Q: A lone tryptophan sits in a helix of the target, large ribosomal subunit protein uL11m from Dikarya. What are the starting sequences for designing a 72-residue minibinder against it?

Target: MSSSGLKNALVKLVVPAGKATPTPPIGPALGARGVKSIDFCKEFNASTASFVPGVPIPCKITITPKRTFTFTIHPPPTSWLLLKLVGKDKGAHAPKNEIIGSISLKHVYEVANIKSKDPSLQGIPLQSICKSVIGSARSMGIKVTY

Starting binder: SELEEMRKELERMIELLMLMIEWFLEALANNDDDDDDDDDKITDEDIKQHPKNIKEFIRYINRFKRKIERAQ

Computed backbone of the complex, before any changes:
Amino acid sequence: MSSSGLKNALVKLVVPAGKATPTPPIGPALGARGVKSIDFCKEFNASTASFVPGVPIPCKITITPKRTFTFTIHPPPTSWLLLKLVGKDKGAHAPKNEIIGSISLKHVYEVANIKSKDPSLQGIPLQSICKSVIGSARSMGIKVTY
Amino acid sequence: SELEEMRKELERMIELLMLMIEWFLEALANNDDDDDDDDDKITDEDIKQHPKNIKEFIRYINRFKRKIERAQ
């Protein structure tokens, strides 16, 4: 079914909590769709005021043809959370056999609990989220211990 | 020091770039998913625009990196 070209646009960005500015990548991405990036930055910074400043927040921005916007925020990426727990700033050096660090089941539970607050994961049992976190850790070279 | 603060900011921008690329690639994989509403699909124009946004951020990072090198 064809439409007259008046459709919502979806923009996906990762924005540091409380530090959104109209610099790249935010400014050009929103400006291309007729949204004043400074208006988004103000709203985002207000919505993330309770977060630790600078934490990377995945953000889905929906822009209407009337140049208004809504957005949702998501928990930080699992890879980022796991790297901060092990204290490393890069992944495996030799990815076949290299283990860059280890985390406990308590750490897995805490990451999963943070992820469970994501609206897109509503209704998913915490145990299933824990399994996903363990899988992500293994693919990054992080050992999971009891 | 002011130079060390600039270096920390550079590292943060590189981290954001990597996360944007990862999330963009994940969004492309999910665009083929039948479970999503058609209203929320990424359009062909969005697919063309996202790599341009990433390129623009890379250029900004490179200019900032050169600014740090001049300040040394």

A: The structures and binding effects that follow are computed, so treat them as plausible estimates that nobody has measured. Each trial edits the reference, meaning the best design so far. Initially that is the starting binder, which has no reliable modelled pose.

Q: What comes of leucine 16 to proline in the binder's first helix, with glutamate 56 to aspartate in its second?

A: Predicted binding is weaker. Neither version docks convincingly, so contacts offer no explanation, although proline generally disrupts helices.

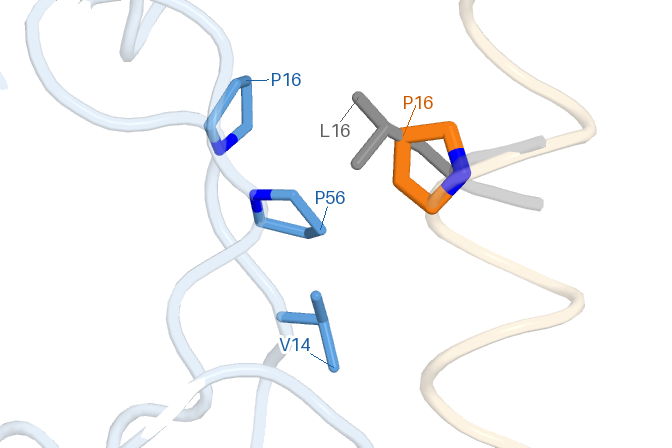
Leucine 16 to proline near target Val14, Pro16 and Pro56, with the old side chain gray, the new orange and target residues blue. These views use one predicted model apiece and draw its polar contacts as dashes; some don't hold up in repeat predictions, and the text doesn't count them.

Q: And glutamine 49 to glutamate with phenylalanine 57 to tyrosine, both in the second helix?

A: Predicted affinity is about the same. With an added charge and hydroxyl, the binder's placement remains uncertain.

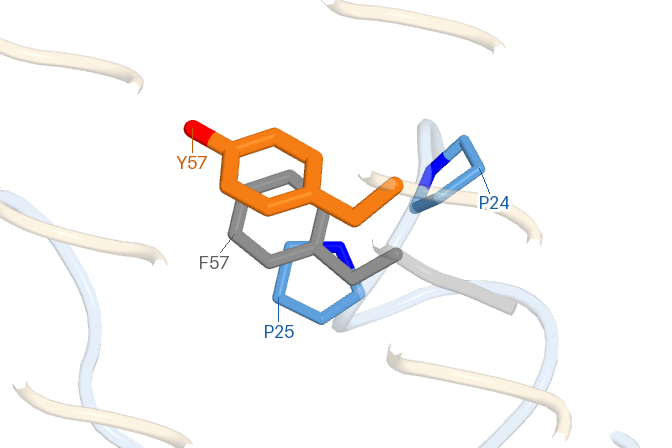
Phenylalanine 57 to tyrosine near target Pro24 and Pro25.

Q: What about arginine 12 to lysine in the first helix, with glutamine 49 to proline?

A: The pair is predicted to weaken binding. Proline may again disturb a helix, but there is no dependable pose to interpret.

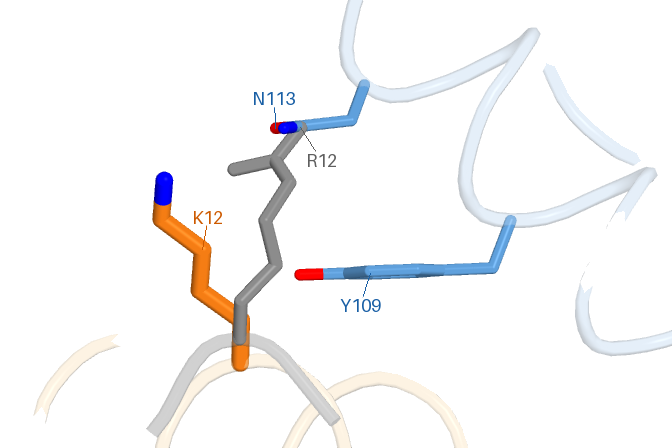
Arginine 12 to lysine near target Tyr109 and Asn113, with the old binder overlaid on the new pose.

Q: Methionine 20 to phenylalanine in the first helix, with phenylalanine 57 to leucine?

A: Predicted affinity is lower. The binder still finds no clear position, so the cause is unknown.

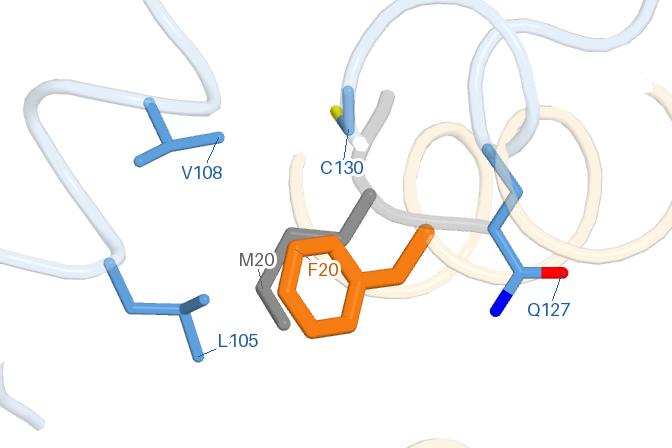
Methionine 20 to phenylalanine near target Leu105, Val108, Gln127 and Cys130, with the old binder overlaid on the new pose.

Q: How does methionine 20 to asparagine fare?

A: Predicted binding is far stronger, and this becomes the reference. A defined pose appears, in which Asn20 rests against target Val14 and hydrogen bonds to its backbone. Val14 lies in a strand, and a short amide can pair with an exposed backbone group there, plausibly fixing the helix in place.

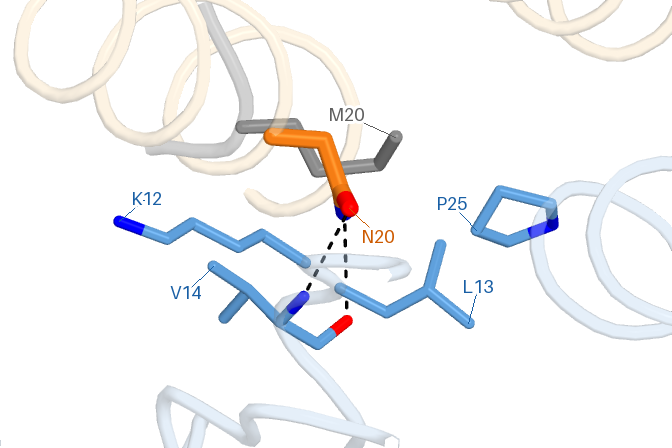
Methionine 20 to asparagine near target Lys12, Leu13, Val14 and Pro25.

Q: In the binder's loop, what about aspartate 40 to asparagine and threonine 43 to alanine?

A: Predicted binding is essentially unchanged, so the reference stays. Asp40's salt bridge to target Lys60 gives way to faint contact with Leu10, Lys12 and Lys60. Ala43 loses threonine's light touch on target Lys7 and Arg33, while binder Glu15 settles against Trp80. The salt bridge seems dispensable here, unless that gain offsets it.

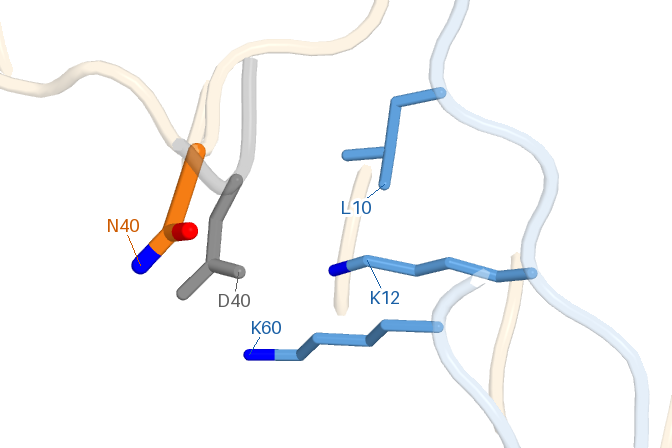
Aspartate 40 to asparagine near target Leu10, Lys12 and Lys60.

Q: Phenylalanine 57 to tryptophan and tyrosine 60 to valine, in the second helix?

A: Together they are predicted to weaken binding. Trp57 covers target Pro24 and Pro25 as phenylalanine does, but Val60 keeps only Pro24, losing Thr23. Binder Asp40 gains a backbone hydrogen bond with target Lys12. Flat aromatic rings suit prolines, so losing the tyrosine may matter, though tryptophan's bulk could too.

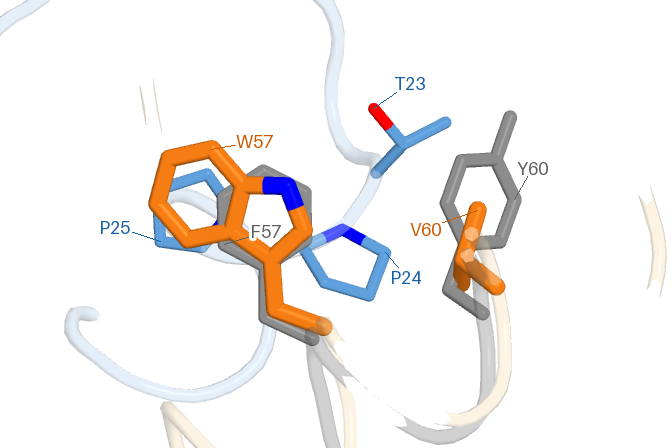
Phenylalanine 57 to tryptophan and tyrosine 60 to valine near target Thr23, Pro24 and Pro25.

Q: What follows from glutamate 15 to glutamine and tryptophan 23 to tyrosine, in the first helix?

A: Predicted affinity is higher, and both enter the reference. Gln15 grazes target Trp80, as glutamate does, and also Leu83. Tyr23 retains tryptophan's contacts with target Lys12, Leu13, Val14 and Pro58 but leaves Lys60, and binder Leu19 now reaches Pro77. The smaller ring may seat the helix better, but neither edit can be credited alone.

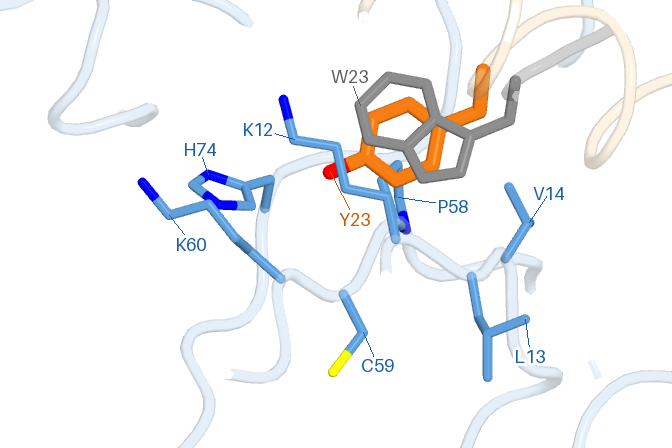
Tryptophan 23 to tyrosine near target Lys12, Leu13, Val14, Pro58, Cys59, Lys60 and His74.

Q: And leucine 19 to phenylalanine, on the same helix?

A: Predicted affinity holds about level, and Leu19 stays. Both side chains nestle against target Val14, Pro56, Pro77 and Trp80, a hydrophobic patch that apparently accepts either shape.

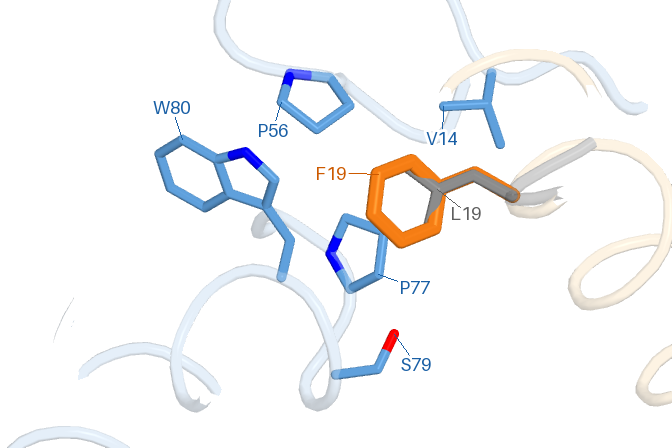
Leucine 19 to phenylalanine near target Val14, Pro56, Pro77, Ser79 and Trp80.

Q: Isoleucine 42 to phenylalanine in the loop, with asparagine 53 to valine in the second helix?

A: These are predicted to strengthen binding, and both are carried forward. Ile42 has no lasting contact, whereas Phe42 lies against target Leu10 and Lys12. Val53 keeps target Ala29 and trades Pro28 for Pro25. Binder Asp46 now touches Leu10 and hydrogen bonds to its backbone, while binder Gln49 leaves Ala32. Both edits put nonpolar groups against nonpolar surface, so either could contribute.

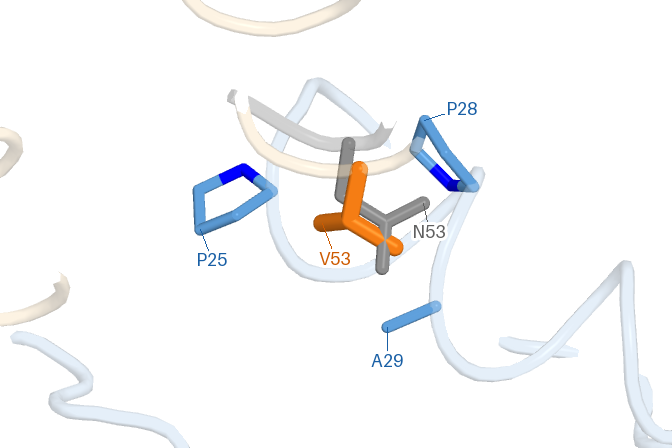
Asparagine 53 to valine near target Pro25, Pro28 and Ala29.

Q: What does asparagine 20 to tryptophan do?

A: Predicted binding is far weaker. The hydrogen bond to target Val14 disappears along with any reliable pose, suggesting that the large ring cannot fit against the strand.

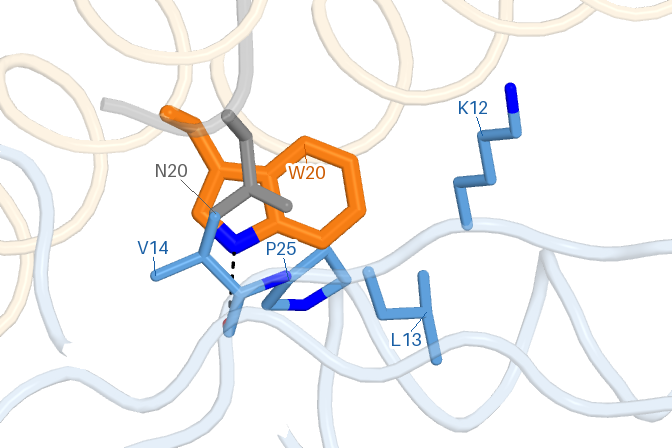
Asparagine 20 to tryptophan near target Lys12, Leu13, Val14 and Pro25.

Q: And glutamine 15 to tryptophan?

A: Predicted affinity is lower. Trp15 presses against target Trp80 and Leu83, which glutamine only skims. The contacts do not explain the loss, a reminder that fuller packing need not help.

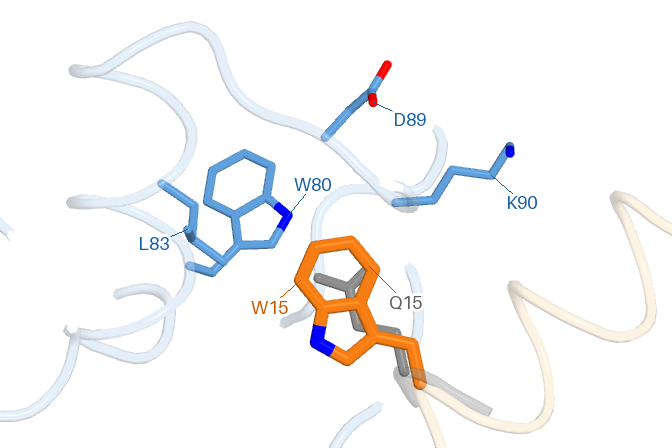
Glutamine 15 to tryptophan near target Trp80, Leu83, Asp89 and Lys90.

Q: What about leucine 16 to valine with threonine 43 to glutamate?

A: The combination is predicted to weaken binding greatly. Leu16 sits snugly on target Val14 and Pro16, which the shorter valine hardly reaches. Position 43 goes from touching target Lys7 to forming a salt bridge with it, and binder Gln49 meets Arg33. Lost packing and valine's poorer helix propensity are plausible causes, though the edits are not separated.

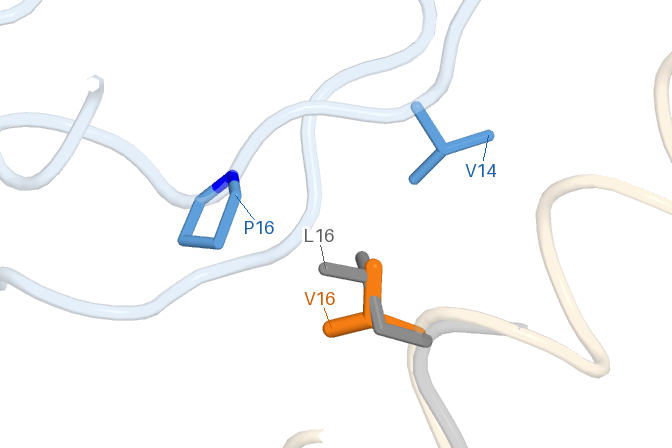
Leucine 16 to valine near target Val14 and Pro16.

Q: Leucine 19 to tyrosine with tyrosine 23 to histidine?

A: Predicted binding is weaker. Tyr19 keeps leucine's partners, but His23 holds only target Lys12 and Val14, giving up Leu13 and Pro58. The smaller, more polar ring may cover the strands too poorly, although Tyr19's hydroxyl could also be costly.

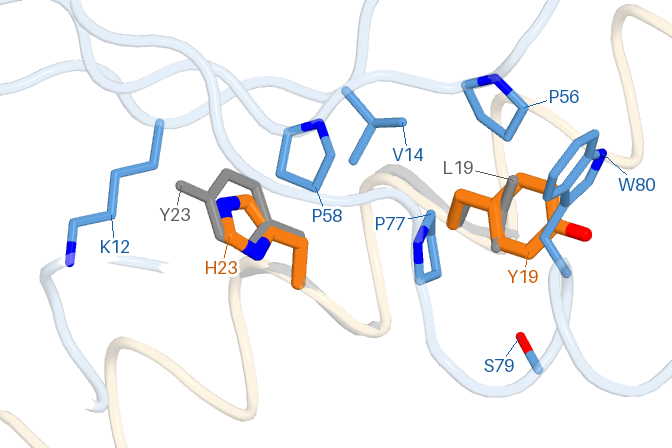
Leucine 19 to tyrosine and tyrosine 23 to histidine near target Lys12, Val14, Pro56, Pro58, Pro77, Ser79 and Trp80.

Q: And leucine 19 to phenylalanine, now with histidine 50 to asparagine in the second helix?

A: Predicted affinity is little changed, so neither is kept. Phe19 again matches leucine's contacts, and neither residue at position 50 engages the target steadily. Binder Glu22 loses its hydrogen bond to target Ser79 at no evident net cost.

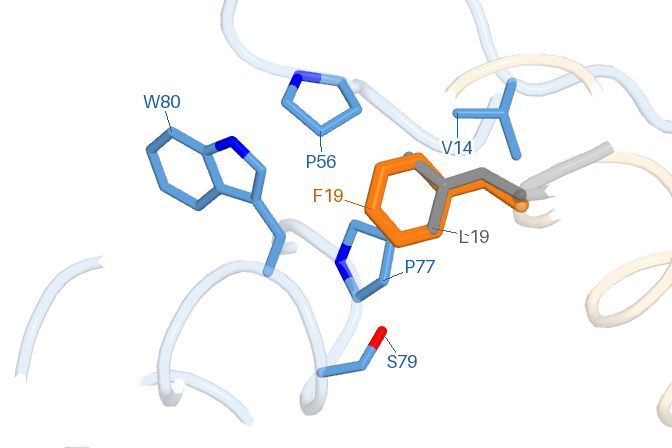
Leucine 19 to phenylalanine near target Val14, Pro56, Pro77, Ser79 and Trp80.

Q: What about asparagine 20 to methionine with histidine 50 to asparagine?

A: This is predicted to weaken binding. Met20 touches target Val14 and Pro25 but lacks the backbone hydrogen bond. Asn50 now hydrogen bonds to the backbone of target Leu10 and Lys12, and binder Gln49 meets Arg33, while binder Glu56 and Tyr60 lose Pro28 and Thr23, respectively. Since Asn50 appears harmless in the previous trial, losing Asn20 is the likelier cause.

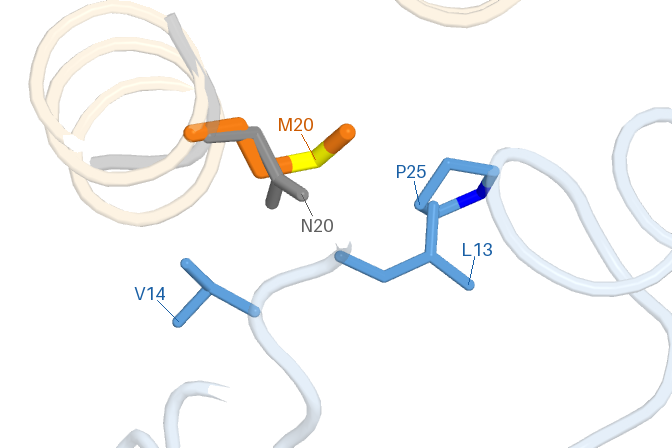
Asparagine 20 to methionine near target Leu13, Val14 and Pro25.

Q: Which design is best overall?

A: The reference carrying Gln15, Asn20, Tyr23, Phe42 and Val53. Its modelled interface is confident, and its predicted binding is far stronger than the starting binder's.

Final binder: SELEEMRKELERMIQLLMLNIEYFLEALANNDDDDDDDDDKFTDEDIKQHPKVIKEFIRYINRFKRKIERAQ

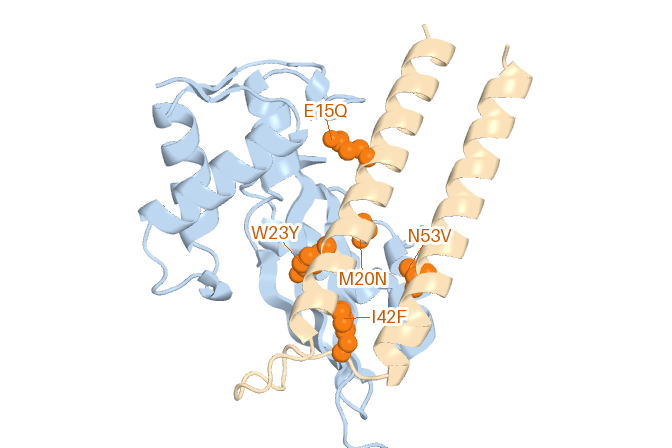
The final complex, with the target pale blue, the binder pale orange and side chains that differ from the start as orange spheres.

Q: So what does this target want from a binder?

A: Above all, the predictions favor a small amide at binder position 20, hydrogen bonded to target Val14's backbone. Around it they favor Leu16 against Val14 and Pro16, leucine or phenylalanine at 19 in the patch by Trp80, and Tyr23 across the strands.

On the second helix, the favored design sets Val53, Phe57 and Tyr60 against the target's proline-rich stretch from Thr23 to Ala29. Its Phe42 covers Leu10 and Lys12, while Asp40 pairs with Lys12 and Lys60, and Asp46 with Arg33. Support for most of these comes from paired edits or contacts alone.

The predictions disfavor large hydrophobic residues at binder position 20 and tryptophan at 15. More tentatively, they argue against prolines in the helices, valine at 16 or 60, and histidine at 23.